# Supplementary Note: Side-chain requirements at an acidic, leucine-lined site on UPF0178 protein St703_19240

## The chemical problem

The target is UPF0178 protein St703_19240, and the binder is a 63-residue helical miniprotein. The chosen site is awkward because greasy and charged surfaces lie side by side. Leucines and tyrosines call for nonpolar packing, while several acids and an arginine around them call for charged or polar partners. All structures and binding outcomes described here were computed; none was measured.

Target sequence: MGSREPLTMKRKNTLFVDADACPVKEEILAIARSYDFEPVFVASYASYSADREGKWVFVDQRKEAADLYIVNHAHPCDIVVTQDIGLAGLLTNRHVYVLTIRGQIVSEQNVDMLLSRRYQAYRALNAGERIKGPKPFTRQHRKNFSDALINLLCRFDH

Starting binder sequence: SQEEANELAEEQAKLQYILAKNAKTEEIEIKYLRMSRALNKAIGNPEAIKELVKQAIELIEAQ

This is the structural model for those sequences.
Amino acid sequence: MGSREPLTMKRKNTLFVDADACPVKEEILAIARSYDFEPVFVASYASYSADREGKWVFVDQRKEAADLYIVNHAHPCDIVVTQDIGLAGLLTNRHVYVLTIRGQIVSEQNVDMLLSRRYQAYRALNAGERIKGPKPFTRQHRKNFSDALINLLCRFDH
Amino acid sequence: SQEEANELAEEQAKLQYILAKNAKTEEIEIKYLRMSRALNKAIGNPEAIKELVKQAIELIEAQ
């Protein structure tokens, strides 16, 4: 009864990474060594490098290509790491979990507010208002991301 | 059929997303993103899909 064929009876959750400019790749890979999920890094060919760890998928350089790859391949309960709230808006009602590089979970309950905030910031800039730029990415942000990912993965193990 | 309506909504939502990513301004981009999301949320509701597809076409034509 111990056939190796049953190892695929339950599909692993896949974690898709919008990998262009993702600063937490090493954190994702480290967590993958301890938790049962498959990280898949999606990037344009412009980002190609021969020395990389993990599973990579390369897409063409069209602005939407990585995002559409993720939308077309993500299944319910998969995780997506992205900074793109627009992409999150396509995923959250499909039971796909969206996590930002700073550890924010994007859900159906907050995604419309996040889109509106982005638009309001755009409007303020166009009106000549001074708005703060993003803060530097810190060690605390890396920890917050890792904690959030681990928390999310622990919910799947139930 | 409901399955045909759902496929139409999915195709149109992806088209609106492509238009958003290629929009000239964020004002135009947010309109396309909101339409894309509305179409996704309407899956399973043929009457909502019909109305939203009409609105999606009008949005494209207005740009």

On the target, E64, D67, D84, E108 and D112 supply negative charge, R118 supplies positive charge, and L68, L87, L90, L115, Y119 and Y122 offer nonpolar surface. The binder meets them mainly with helices 1 and 2. Below, "the parent" is the design with the best predicted binding so far, beginning with the starting binder.

## The L115/Y119 surface and the D67/D84 acids

The first mutant was I30K/L33N, in helix 2. In the parent, binder I30 packed against target L115 and Y119, and L33 against G86. With both substitutions made, binding was predicted to be severely compromised, and the parent was kept. The model gave no dependable placement, so new contacts cannot be described. A likely reason is that lysine put a charge against a largely nonpolar surface.

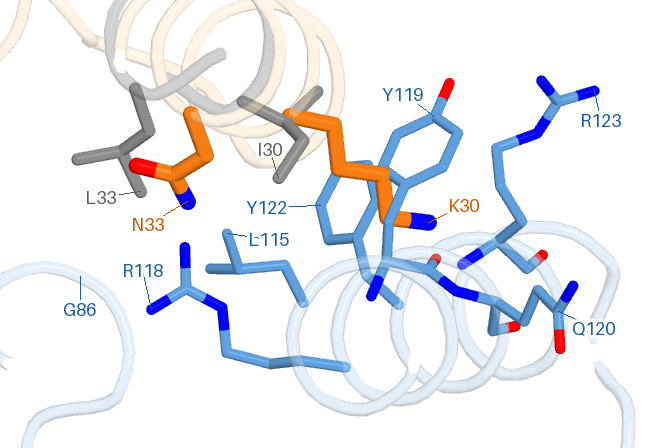
I30K/L33N laid onto the parent's pose, near target G86, L115 and Y119; old side chains are gray, new ones orange and target residues blue. The close-ups each come from a single predicted structure, whose polar contacts are dashed; the discussion ignores those that don't recur across predictions.

I18Y/K21D altered helix 1. Binder I18 had packed on target E64 and L68, while K21 packed on E64 and formed salt bridges with D67 and D84. With the pair in place, the target was predicted to be engaged far worse than by the parent, which was retained. The binding pose was again unreliable. K21D probably replaced attraction to two acids with repulsion.

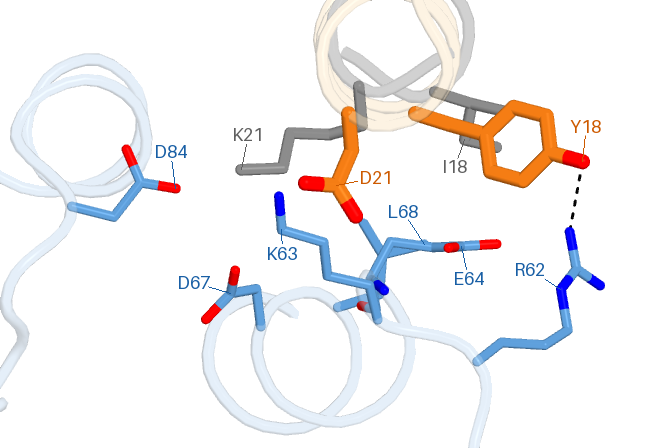
I18Y/K21D near target E64, D67, L68 and D84.

Y17F/E29N touched both helices. Binder Y17 hydrogen-bonded to target D67 and packed on D67, G86, L87 and L90; E29 formed a salt bridge with R118. Carrying these substitutions, the mutant was predicted to be a far weaker binder than the parent, and it was set aside. No trustworthy interface was modelled. The likely cost was polar: phenylalanine lacks tyrosine's hydroxyl, and asparagine lacks glutamate's charge.

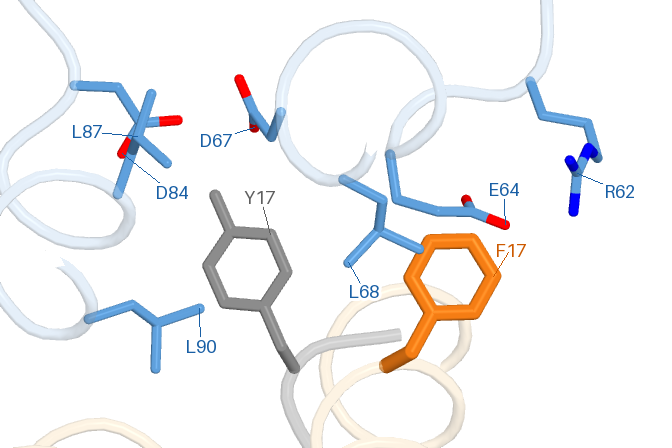
Y17F laid onto the parent's pose, near target D67, L87 and L90.

## Charges facing D67, D84 and R118

K21R/E26I changed two charged positions. K21 had the acidic contacts described above; binder E26 formed a salt bridge with target R118 and packed on Y122. With both changes made, binding was predicted to be essentially untouched, and the parent stayed. R21 kept the salt bridges with D67 and D84 and added contacts with K63, while I26 kept only the packing on Y122. Arginine probably served because it preserved the positive charge.

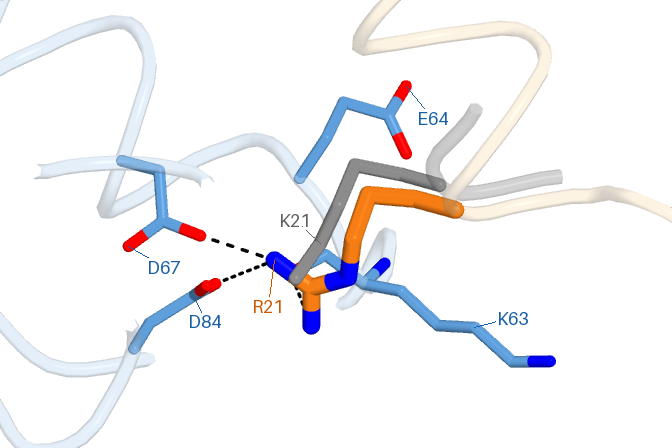
K21R near target K63, E64, D67 and D84.

K14I/Y17D/E27F combined three substitutions. Binder K14 packed on target L68 and hydrogen-bonded to N72, Y17 held its D67-to-L90 contacts, and E27 lay only at the margin of Y119 and Y122. With the trio in place, the target was predicted to be engaged far worse than by the parent, which was not replaced. The mutant's pose could not be trusted. Y17D probably hurt by setting an acid near D67.

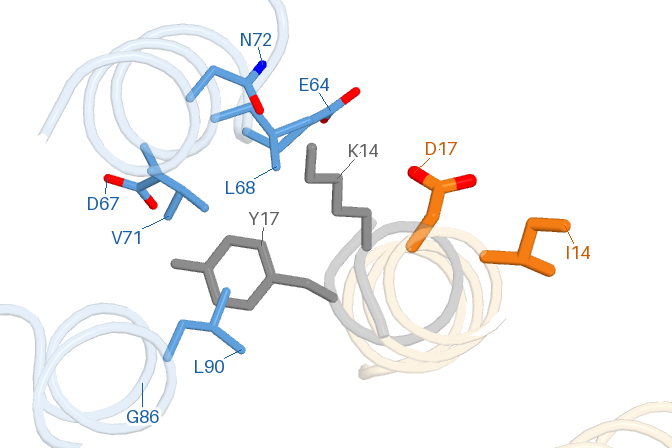
K14I/Y17D laid onto the parent's pose, near target D67, L68, N72 and L90.

E29D/R34D placed aspartate at two helix 2 positions. Binder E29 paired with target R118, and R34 hydrogen-bonded to S116. Carrying the two aspartates, the mutant was predicted to be a far weaker binder than the parent, so neither was adopted. Its contacts could not be resolved. Aspartate is shorter than either original residue and may not have reached the same partners.

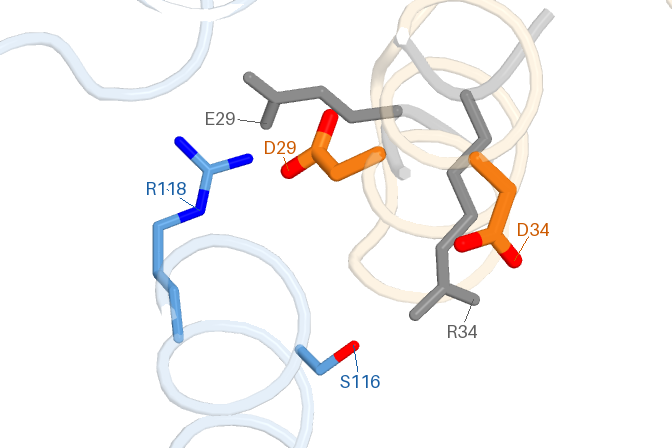
E29D/R34D laid onto the parent's pose, near target S116 and R118.

I18E/L33V/K41N spanned both helices. Binder I18 packed on target E64 and L68, L33 on G86, and K41 formed a salt bridge with D112. With these substitutions made, binding was predicted to be severely compromised, and the parent remained. No reliable contacts emerged. I18E probably contributed by bringing a second acid towards E64.

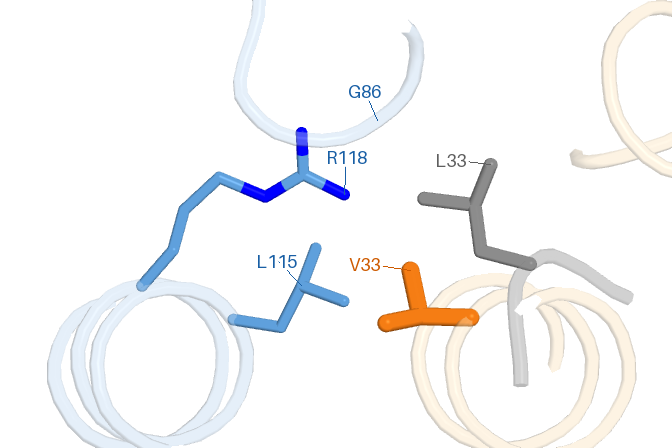
L33V laid onto the parent's pose, near target G86, L115 and R118.

Q16A/E26Q paired a residue without steady target contact, Q16, with E26, which touched R118 and Y122. With both in place, the target was predicted to be engaged better than by the parent, and this mutant became the new parent. Q26 lost the salt bridge but still packed on Y122, and binder Y17 gained a hydrogen bond to the backbone of L87. The charge at position 26 was probably dispensable, but the gain cannot be assigned to either substitution.

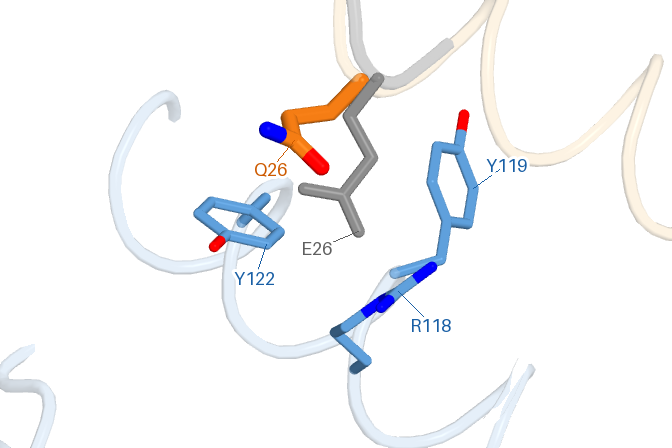
E26Q near target R118, Y119 and Y122.

## The L90/N93 corner and the distant surface

E27D/N40G followed. Binder E27 packed on target Y119; N40 hydrogen-bonded to the backbone of L90 and to N93 and R94, and packed on L90. Carrying this pair, the mutant was predicted to be no different a binder from the parent, which was kept. D27 added a hydrogen bond to Y119, whereas G40 made only slight contact with N93. Glycine has no side chain to replace asparagine's contacts, so these were probably not essential.

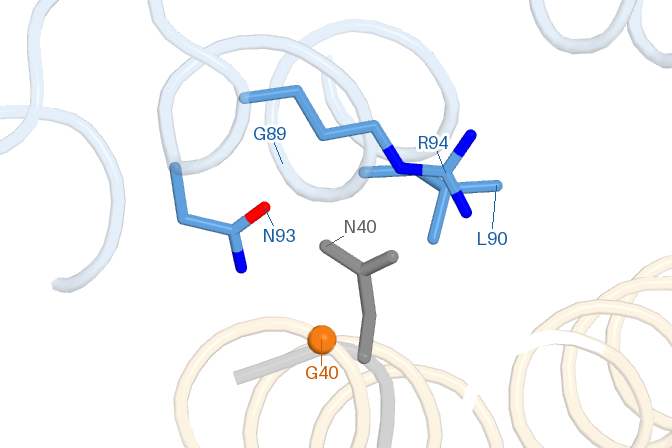
N40G near target G89, L90, N93 and R94.

E7K/I28L/P46K changed three positions, none with a steady target contact. With them made, binding was predicted to be improved, and all three were carried forward. They still made no steady contacts themselves, although K21 now packed on K63 and N40 hydrogen-bonded to the backbone of G89. The contacts do not explain the gain; added positive charge may have favored approach to an acidic site.

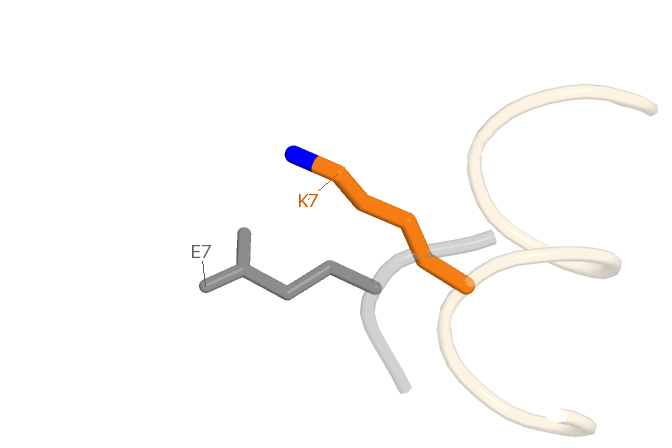
E7K, with no target residue close enough to be drawn.

Q26E/N40S/I43V revisited two earlier positions. Binder Q26 packed on target Y122; N40 bonded to the backbone of G89 and to N93 and packed on L90; I43 grazed N93. With all three in place, the target was predicted to be engaged as well as by the parent, which was retained. E26 kept Y122 without regaining a salt bridge, S40 kept the G89 bond and its backbone bond to N93, and V43 changed little. Serine's small polar side chain probably preserved enough of the corner.

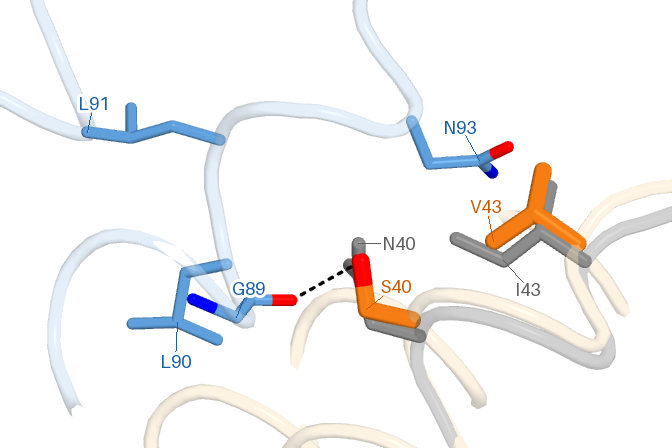
N40S/I43V near target G89, L90 and N93.

A13L/L33V exchanged nonpolar residues. Binder A13 had only slight contact with target L90, and L33 with R118. Carrying both, the mutant was predicted to be a weaker binder than the parent, and it was not adopted. L13 packed on L90 and V33 on L115, but N40 lost its hydrogen bonds to the G89 backbone and, through its side chain, to N93. The added packing does not explain the decline, which cannot be assigned to either substitution.

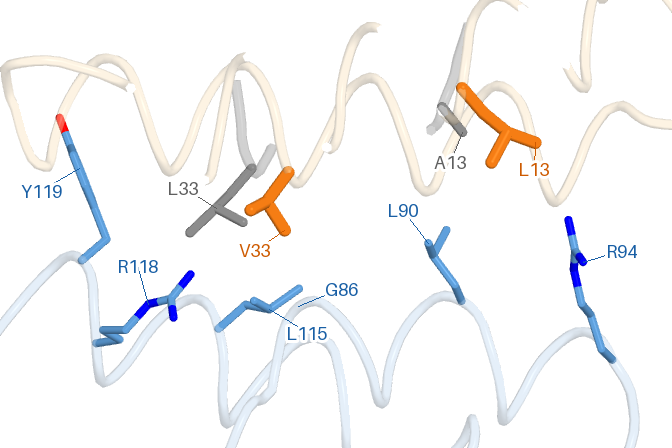
A13L/L33V near target G86, L90, L115 and R118.

Y17L/N40P/I43V put Y17, with its D67 hydrogen bond and broad packing, alongside N40 at the G89–N93 corner and the marginal I43. With these changes made, binding was predicted to be compromised, and the parent stayed. L17 packed only on G86 and L90, P40 packed on N93 without the former hydrogen bonds, and V43 lost steady contact. Leucine, being nonpolar, probably could not replace tyrosine's bond to D67.

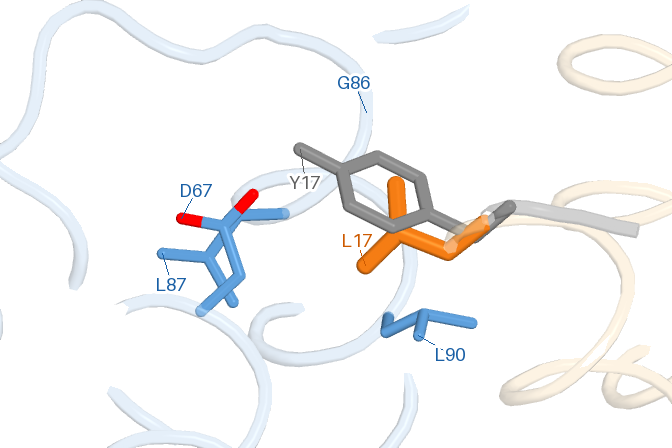
Y17L near target D67, G86, L87 and L90.

A13M/N40A returned to L90. Binder A13 touched it slightly, while N40 packed on it and hydrogen-bonded to the G89 backbone and N93. With both in place, the target was predicted to be engaged better than by the parent, and the mutant became the new parent. M13 packed on L90; A40 kept its packing there and its backbone hydrogen bond to N93. Methionine's longer nonpolar side chain probably suited L90, though the two effects were not separated.

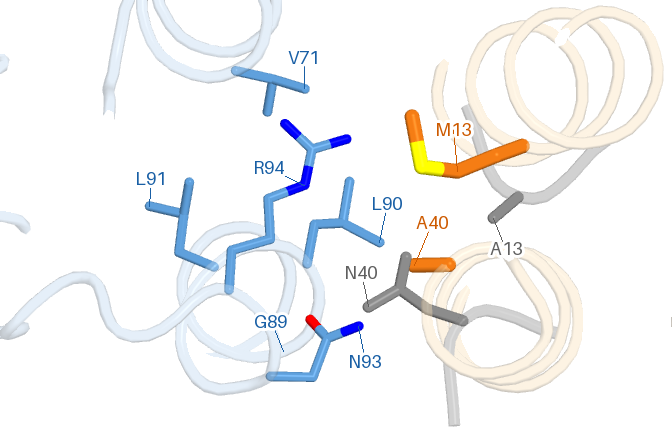
A13M/N40A near target G89, L90 and N93.

## The helix 1 contacts and the E108/D112 acids

K14G/S36G/A40S came next. Binder K14 packed on target L68 and bonded to N72, S36 lay at the edge of L90, and A40 packed on L90 with a backbone bond to N93. Carrying the three, the mutant was predicted to be a far weaker binder than the parent, which was kept. S40 gained side-chain hydrogen bonds to the L90 backbone and N93, but G14 barely met L68 and lost N72. Glycine's missing side chain at position 14 was probably part of the cost.

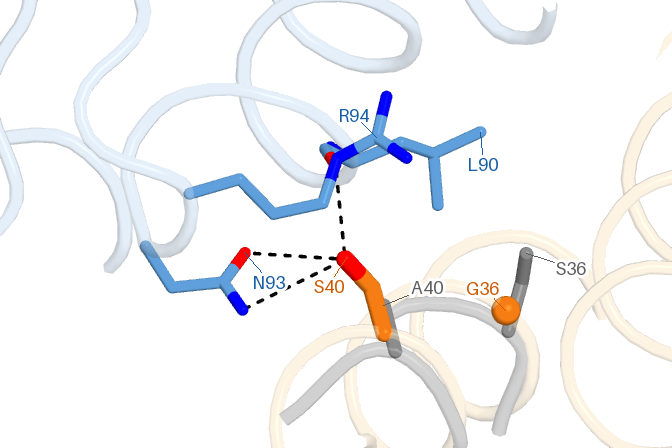
S36G/A40S near target L90, N93 and R94.

Y17L/R37S removed two polar anchors. Binder Y17 now hydrogen-bonded to D67, D84 and the L87 backbone, besides packing on its neighbors; R37 bonded to the G89 backbone and formed salt bridges with E108 and D112. With both substitutions made, binding was predicted to be severely compromised, and the parent was retained. No dependable pose was obtained. Serine's lack of positive charge probably left the two acids poorly matched.

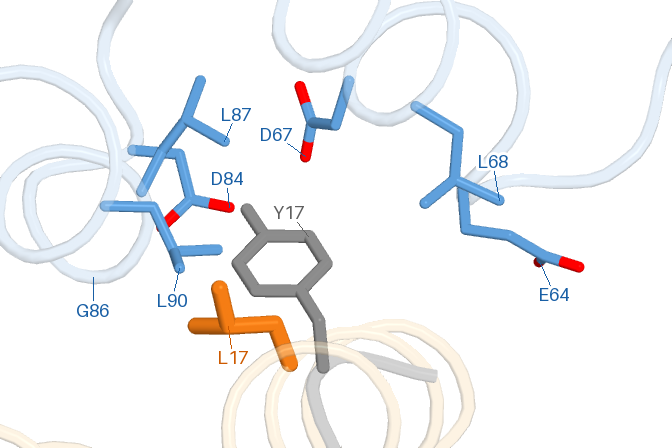
Y17L near target D67, D84, L87 and L90.

I18H/L33Y/A40L enlarged or polarized three contacts: I18 on target E64 and L68, L33 on G86, and A40 at L90 and N93. With the trio in place, the target was predicted to be engaged far worse than by the parent, so it was discarded. H18 bonded to E64 but lost L68, Y33 reached G86 and L115, and L40 packed on L90 and R94 without the backbone bond to N93. The bulkier residues at 33 and 40 may have disturbed the fit, since binder K14, Y17 and N22 each lost a hydrogen bond.

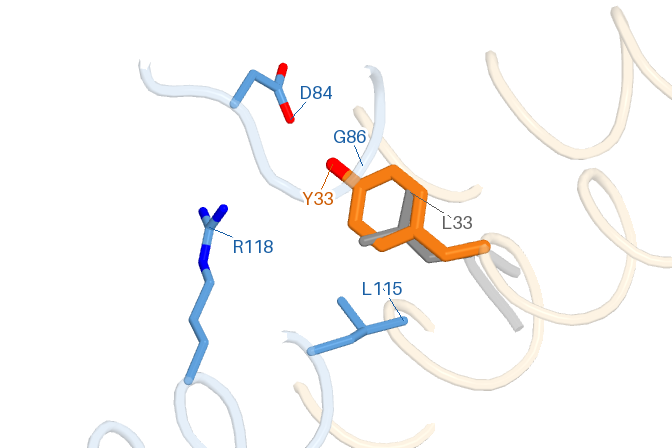
L33Y near target D84, G86, L115 and R118.

E29W/I30V/R37M changed helix 2. Binder E29 paired with target R118, I30 packed on Y119, and R37 held the G89 backbone, E108 and D112. Carrying these substitutions, the mutant was predicted to be a far weaker binder than the parent, which remained in place. Its new contacts could not be modelled reliably. Neither tryptophan nor methionine carries a charge to replace the lost salt bridges, a probable reason for the decline.

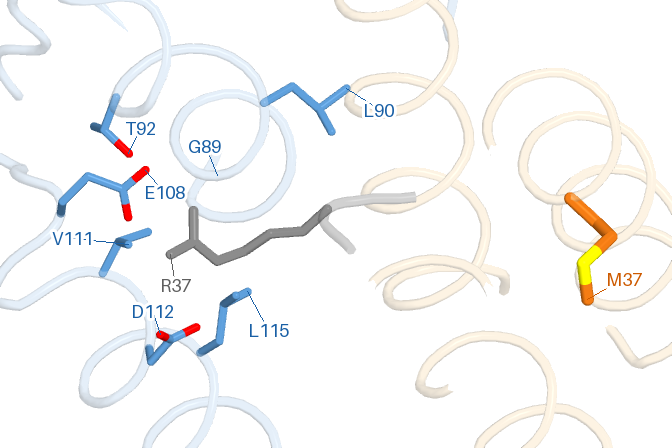
R37M laid onto the parent's pose, near target G89, E108 and D112.

## The resulting interface and what the site favors

The best predicted design was the A13M/N40A mutant, which also carried E7K, Q16A, E26Q, I28L and P46K. It was predicted to bind far better than the starting binder.

Final binder sequence: SQEEANKLAEEQMKLAYILAKNAKTQELEIKYLRMSRALAKAIGNKEAIKELVKQAIELIEAQ

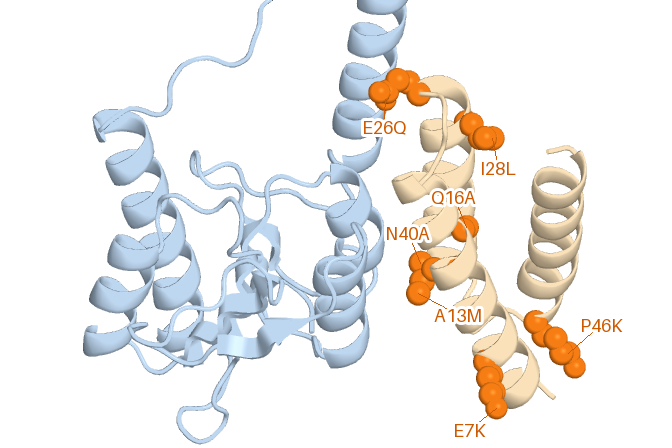
The whole final complex, with the target pale blue, the binder pale orange and the side chains that differ from the start shown as orange spheres.

The predictions favor a positive charge at binder position 21, facing target D67 and D84: arginine was tolerated there, whereas aspartate appeared in a far weaker mutant. They also favor arginine at 37 for E108 and D112, and glutamate at 29 for R118. Tyrosine is favored at 17, where it combines packing with hydrogen bonds; phenylalanine, aspartate and leucine all accompanied losses. These losses came in combinations, so the cost of each substitution remains uncertain.

Isoleucine at 18 and 30 and leucine at 33 remain the best-supported nonpolar contacts, and lysine at 14 suits L68 and N72. At 13, methionine is favored for L90, though leucine was tried only alongside L33V. Position 40 favors a small residue: alanine accompanied a gain, and glycine and serine were each tolerated in one combination, but proline and leucine accompanied losses. Position 26 appears permissive, needing no charge.

The predictions advise against acids facing E64, D67 or D84, and against trading the charges at 29 and 37 for neutral side chains. Extra packing or hydrogen bonds alone are not a safe guide, as some mutants gained them and still ranked lower. Residues away from the interface merit attention too, though the contacts do not show why.